A binder for this site on a nuclear transport factor 2 family protein faced mixed chemistry: a helical surface with leucines among acidic and polar side chains, flanked by strands and loops whose backbones offered hydrogen bonds. Covering such a surface means displacing water without leaving buried polar groups unpaired.

The target sequence was: MEDHLLILHLLQDYLDALHKGDATSLSEVFDADAAVIGMVRGEAVHKPVATYLDGVANRKSPQALGEPYRMQILSVQVVGHIASANVHVPLLGNNYYNFLSLRKRDGRWWIVNKLYAHVDT

The starting antibody Fv was: VH: EVQLLESGGGLVQPGGSLRLSCAVSGITVNNLSINWVRQAPGKGLEWIGIIASEELIGYATWAKGRFTISRDNSKNTVYLQMNSLRAEDTAVYYCARLRLGRQYGLALTLWGQGTLVTVSS VL: DIQMTQSPSSVSASVGDRVTITCQSSPSIDSNALSWYQQKPGKAPKLLIYEASTLQSGVPSRFSGSGSGTDFTLTISSLQPEDFATYYCGGFDRKRIPFTFGGGTKVEIK

Co-folded model of the target and the binder:
Amino acid sequence: MEDHLLILHLLQDYLDALHKGDATSLSEVFDADAAVIGMVRGEAVHKPVATYLDGVANRKSPQALGEPYRMQILSVQVVGHIASANVHVPLLGNNYYNFLSLRKRDGRWWIVNKLYAHVDT
Amino acid sequence: EVQLLESGGGLVQPGGSLRLSCAVSGITVNNLSINWVRQAPGKGLEWIGIIASEELIGYATWAKGRFTISRDNSKNTVYLQMNSLRAEDTAVYYCARLRLGRQYGLALTLWGQGTLVTVSS
Amino acid sequence: DIQMTQSPSSVSASVGDRVTITCQSSPSIDSNALSWYQQKPGKAPKLLIYEASTLQSGVPSRFSGSGSGTDFTLTISSLQPEDFATYYCGGFDRKRIPFTFGGGTKVEIK
């Protein structure tokens, strides 16, 4: 129960930071060695989280563009010190889904992998 | 920005039931951990319970069995169902958002203005 | 559930005075689980301090918090007229999910 609550709040912080384009806050929920892997309109993506965070910092955020907040946490499953989460991230003209892998380290949860795709509607 | 607005308070007879609403604007409700807190006239604050997800709902020991928290994502609203009401349930009822701090502490960061429930014959 | 015992129940002080409010938890709690709230008459509470000692954005620096384990303190270093309010501590036990408030301290300006 405690871990599930902590992960839900970590995910709330993750989604808030995406909406605001707050790369500093995003960096605080990702493991430094995390990978961002995905498929965006036919293009494969595989980058370190540091490169991903630079991209967030150098773009206009959904909040700055006046986009409504429509992101949702879909599910969280926790098994001991590992977890997975599914989130829906419609932003900046894309219908993203994220499959996040998380690990607990020293009493704190970290995103260690973001697997994502744009899904046509 | 993010706002919480309680409604549904009013006069109810002892033994009756009442459902309160906490309408959320500025963010998707399923990305929040929403708490109910009450305050009897001239008294202190009393925590009732929390909904963080459909799978994570918790209550104060005194509230279990009579009070039920639920959420309707399509209406962006959290509910407090109160049954078998008694005179001592007369209070202002607040909803409040729980957030995680940098040291992984939890606090009630945003409050609604409250709705009055009066239980009287 | 956690028990939070808050003292004093009220204090009367002059503008410029140092005011100290204490909160004791039973059982002990992590410092990061303790928060302080201000409530003015007819208004909803607002968060002042979270994680025992971290000021919420927009809260004046005359407010400070300290403590750990079972004993926590809120200090107003130089009381101002707008600080007339009731103050509550709150504790959240992540392991058991209950949140508990102290009984409150009413601060009155002489």

All structures and effects here came from computation, not from experiment. Binder residues are marked HC (heavy chain) or LC (light chain), and unmarked residues belong to the target. Numbering is sequential along each chain rather than by an antibody scheme.

The first design combined N to D at HC position 31 with R to H at HC position 102. HC N31 had hydrogen-bonded to Q12, Y69 and the backbone of M71 and I73, while HC R102 had no stable partner. The pair was disfavored by the calculation, and no reliable pose emerged. Aspartate lacks asparagine's side-chain hydrogen-bond donor, a plausible cost, but neither substitution was tested alone.

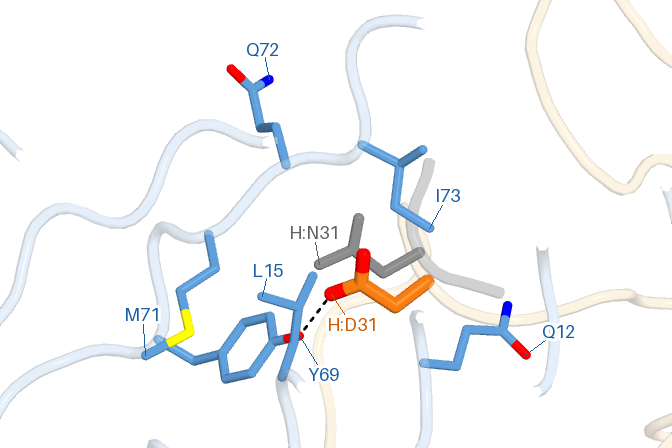
N to D at HC position 31 near Q12, Y69, M71 and I73, with the old side chain gray, the new one orange and target residues blue. Only one of the repeated predictions is pictured each time, with dashes for its possible hydrogen bonds; the text goes by what most predictions agree on, which may be fewer bonds.

Again from the start came S to W at HC position 53 and Y to F at HC position 104. The serine had rested against L8, and the tyrosine had touched and hydrogen-bonded to R108. Computed binding went down. Without a trustworthy pose, crowding by tryptophan and loss of the tyrosine hydroxyl remained guesses.

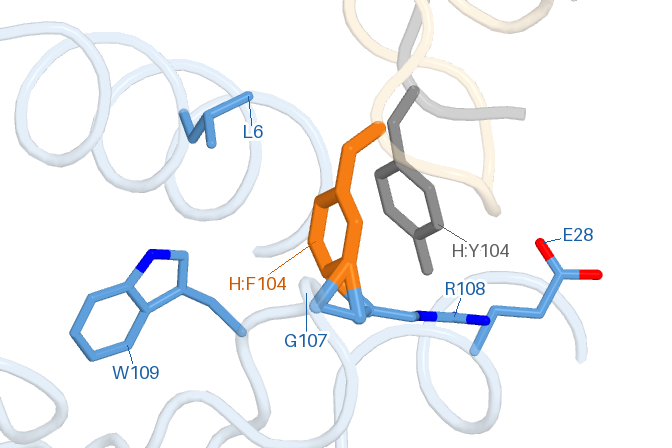
Y to F at HC position 104, near L6, E28, R108 and W109.

The next design paired T to F at HC position 28 with R to I at LC position 94. The threonine had touched Q72 and hydrogen-bonded to the M71 backbone, and the arginine had formed a salt bridge with E2. This was a far better predicted binder and became the best design so far. HC F28 lay against R70 and Q72, and LC I94 against E2, L5 and L6. Nearby, HC N30 gained a hydrogen bond to Q72, while HC N31 lost its bond to Y69. Added nonpolar packing probably outweighed the lost polar contacts, though the credit could not be divided between the substitutions.

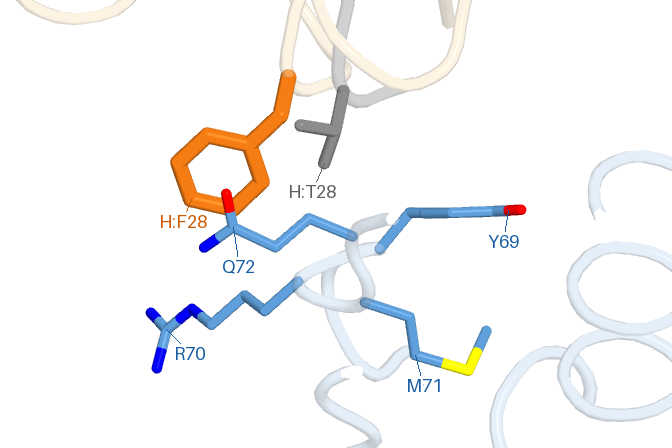
T to F at HC position 28, near R70, M71 and Q72.

On that background, Q to Y at HC position 103 replaced a glutamine hydrogen-bonded to the W109 backbone. The predicted effect was negative. Tyrosine lay against D16, A17 and K20 and bonded to D22 and S25, while HC F28 lost R70 and HC N31 lost its bond to Q12. The new contacts apparently did not repay those given up.

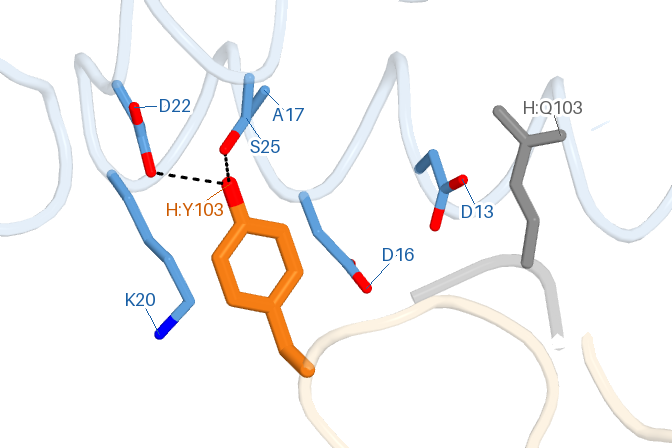
Q to Y at HC position 103 near D16, K20 and D22, with the old binder overlaid on the new pose.

L to F at HC position 32 enlarged a residue that only grazed Q12. This design was predicted to bind more weakly. Phenylalanine also just brushed Q12, and although HC F28 gained contact with M71, the contacts did not explain the decline.

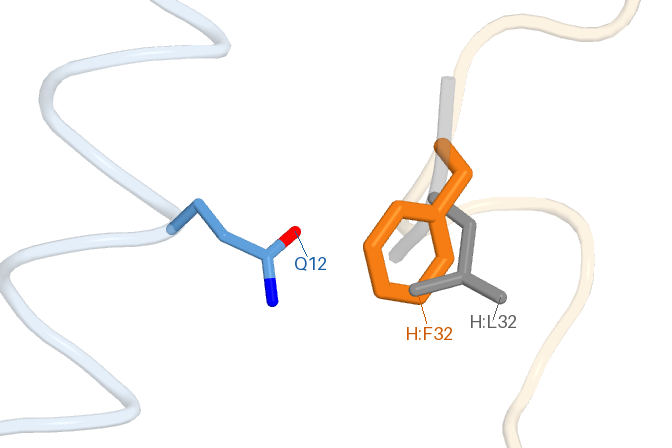
L to F at HC position 32, beside Q12.

Q to L at HC position 103 put a nonpolar side chain in place of the glutamine bonded to W109. The calculation disfavored it. Leucine scarcely reached K20, and HC N31 again lost its bond to Q12, although HC R102 gained a salt bridge with D13. As with tyrosine, leaving the W109 backbone was a likely cost.

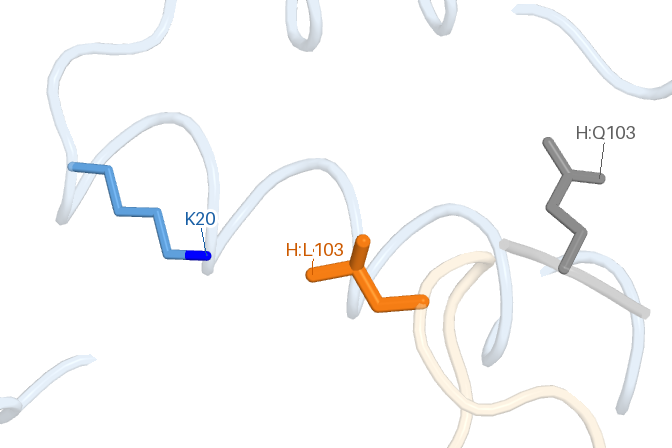
Q to L at HC position 103 near K20, with the old binder overlaid on the new pose.

G to H at HC position 101 added a side chain where glycine had made only glancing contact with D13. Computed binding went up, and the substitution was kept. Histidine had no steady contact with the target, but HC R97 gained a hydrogen bond to Q12. The benefit may have been indirect, with the loss of a flexible glycine altering the shape of the CDR-H3 loop.

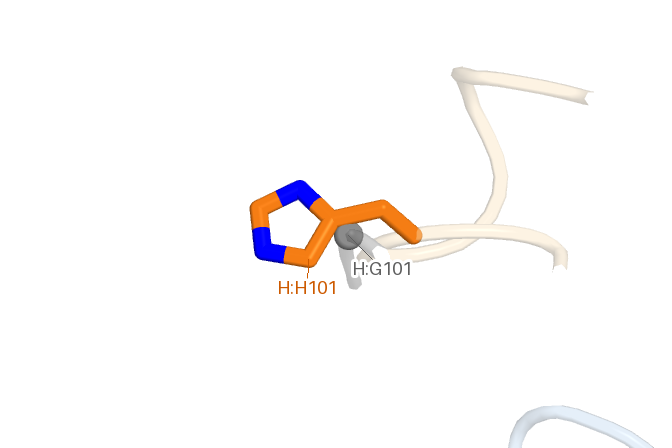
G to H at HC position 101, with no target residue close enough to draw.

Next came R to N at HC position 102, whose arginine by then formed a salt bridge with E28. The design was predicted to bind more tightly and became the best design so far. Asparagine hydrogen-bonded through its backbone to D13 and R108, and through its side chain to R108. A small neutral amide plausibly suited the neighborhood of positively charged R108.

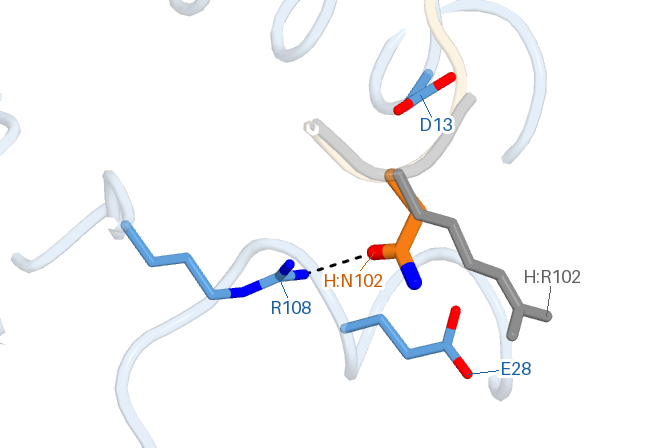
R to N at HC position 102, near D13, E28 and R108.

N to D at HC position 30 was then combined with I to T at LC position 94. The asparagine had bonded to Q72 and the I73 backbone, and the isoleucine had covered E2, L5 and L6. The result was a poorer predicted binder. Aspartate kept Q72 but lost I73, and threonine left the leucines, barely reaching E2. Either the missing donor or the reduced nonpolar cover could have been responsible.

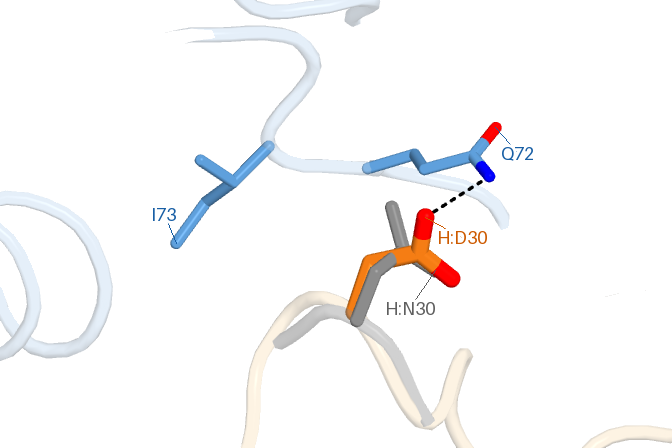
N to D at HC position 30, beside Q72 and I73.

Q to E at HC position 103 gave a charge to a residue that had nestled against R108 and W109 and bonded to the W109 backbone. Computed binding went down sharply. Glutamate formed a salt bridge with R108, but its W109 contacts vanished, as did the bonds from HC N102 to R108. Though shaped like glutamine, glutamate cannot donate to a backbone carbonyl, and it may also have drawn R108 away from HC N102.

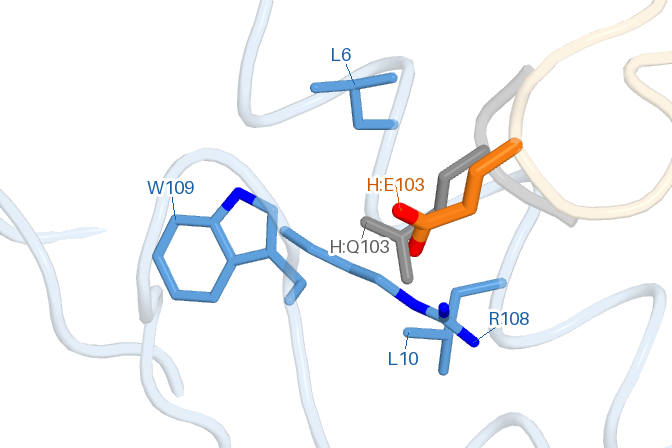
Q to E at HC position 103, near R108 and W109.

Another design joined L to Y at HC position 98 with N to I at HC position 102. The leucine had skimmed L5 and H9, and the asparagine had bonded to D13 and R108. The predicted effect was strongly negative. Tyrosine packed against H9, while isoleucine kept the backbone bond to D13 and touched E28 but lost R108. HC R97 and HC R99 also lost contact with Q12. Disruption of this polar network was a likely cause, though neither substitution was isolated.

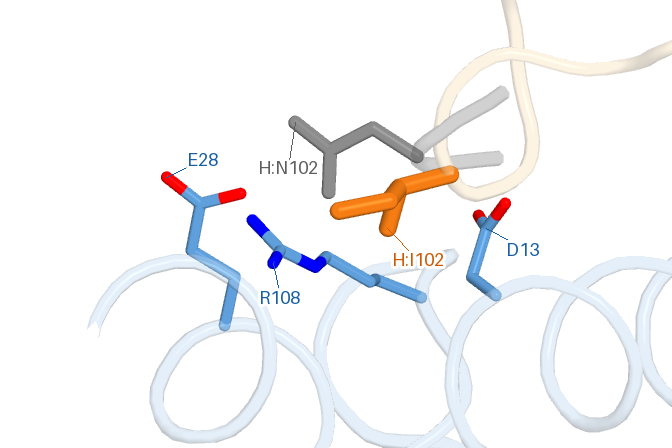
N to I at HC position 102, near D13, E28 and R108.

R to W at HC position 99 replaced an arginine that lay along Q12 and formed salt bridges with D13 and D16. Weaker binding was predicted. Tryptophan merely grazed H9, and new packing by HC L98 and HC L100 apparently could not replace the charge pairing.

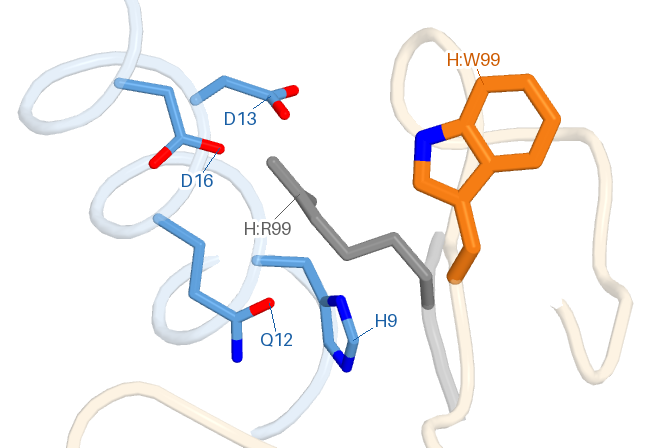
R to W at HC position 99, near H9, Q12, D13 and D16.

N to R at HC position 102 was tried with Y to R at HC position 104. The asparagine had bonded to D13 and R108, whereas the tyrosine no longer had a steady partner. Computed binding was essentially unchanged, and the best design so far stood. HC R102 kept the backbone bond to D13 and regained the E28 salt bridge, while HC R104 found no lasting contact. Since asparagine had earlier outperformed arginine, HC R104 may have compensated, but the contacts did not show how.

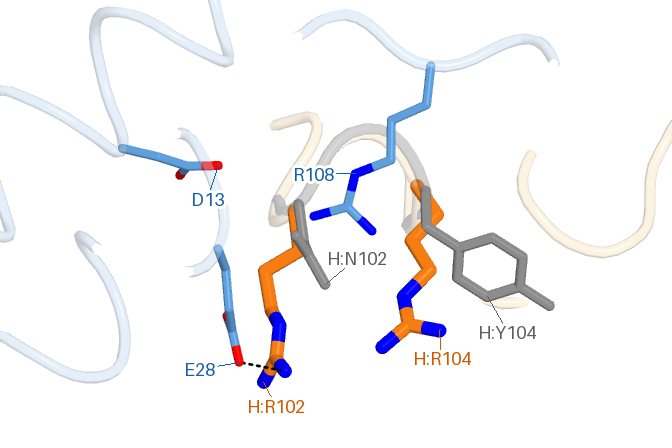
N to R at HC position 102 and Y to R at HC position 104, near D13, E28 and R108.

N to R at HC position 102 was also paired with Q to E at HC position 103, replacing the amides that together engaged D13, R108 and W109. The combination was disfavored by the calculation. Arginine bonded to the backbone of E28 and W109 but sat near the like charge of R108, with which glutamate formed a salt bridge. That bridge again seemed a poor substitute for the neutral network.

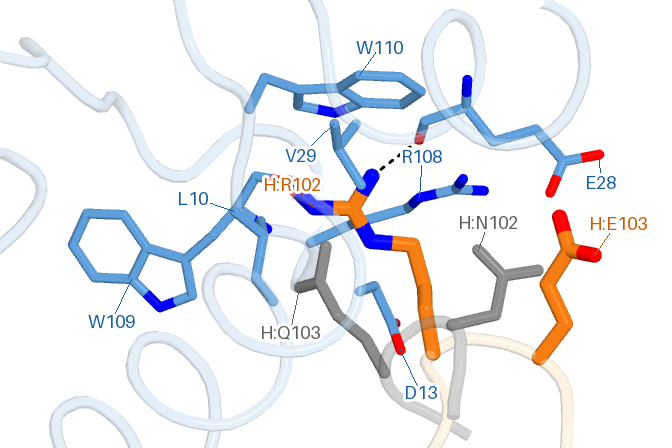
N to R at HC position 102 and Q to E at HC position 103, near E28, R108 and W109.

R to H at HC position 99 shortened the side chain that paired with D13 and D16. It gave a poorer predicted binder. Histidine made only a hydrogen bond to D13, and HC R97 lost Q12. Like tryptophan, the mostly neutral histidine probably lacked the charge and reach these aspartates called for.

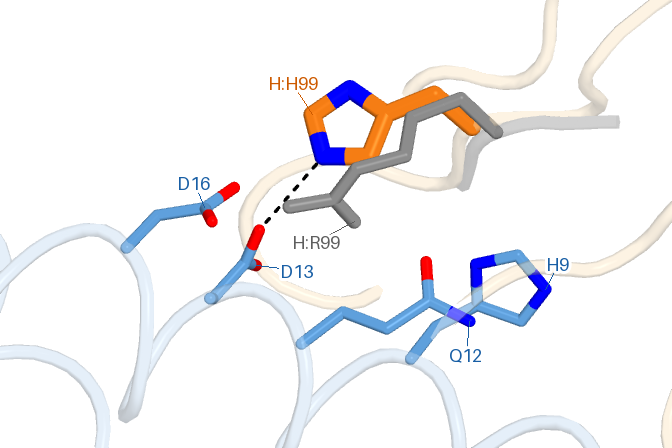
R to H at HC position 99, near Q12, D13 and D16.

E to S at HC position 55 trimmed a glutamate that leaned on H4. The predicted effect was about neutral, and the substitution was not kept. Serine hardly touched H4, suggesting that this contact contributed little.

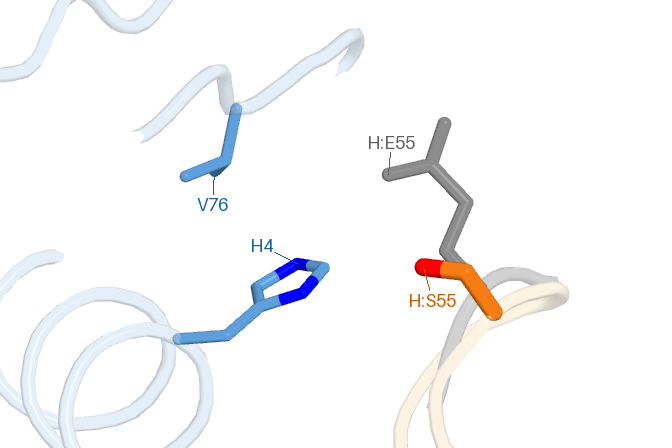
E to S at HC position 55, near H4 and V76.

The best design overall carried T to F at HC position 28, G to H at HC position 101, R to N at HC position 102 and R to I at LC position 94. It was a far better predicted binder than the start, with a confidently modelled interface.

Its sequence was: VH: EVQLLESGGGLVQPGGSLRLSCAVSGIFVNNLSINWVRQAPGKGLEWIGIIASEELIGYATWAKGRFTISRDNSKNTVYLQMNSLRAEDTAVYYCARLRLHNQYGLALTLWGQGTLVTVSS VL: DIQMTQSPSSVSASVGDRVTITCQSSPSIDSNALSWYQQKPGKAPKLLIYEASTLQSGVPSRFSGSGSGTDFTLTISSLQPEDFATYYCGGFDIKRIPFTFGGGTKVEIK

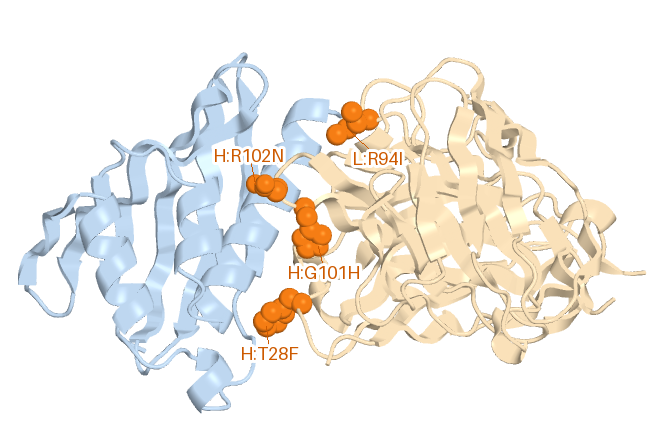
The final complex, with the target pale blue, the binder pale orange and the substituted side chains as orange spheres.

The predictions favored nonpolar cover for M1, L5 and L6, supplied by HC L56, HC L100, LC F92 and LC I94, and an aromatic ring at HC position 28 against R70 and Q72, although HC F28 and LC I94 were only introduced together. They favored neutral amides at HC positions 30 and 31 for the backbone around M71 and I73, and at HC positions 102 and 103 for R108 and W109, with the clearest evidence for HC Q103. Along the helix, they favored arginine at HC position 99 opposite D13 and D16, alongside hydrogen bonds from HC S33 to H9 and HC R97 to Q12. Histidine was preferred to glycine at HC position 101, apparently indirectly. The changes to avoid were turning those amides into acids, removing the charge at HC position 99, and giving up the bond from HC Q103 to the W109 backbone for new packing or a salt bridge.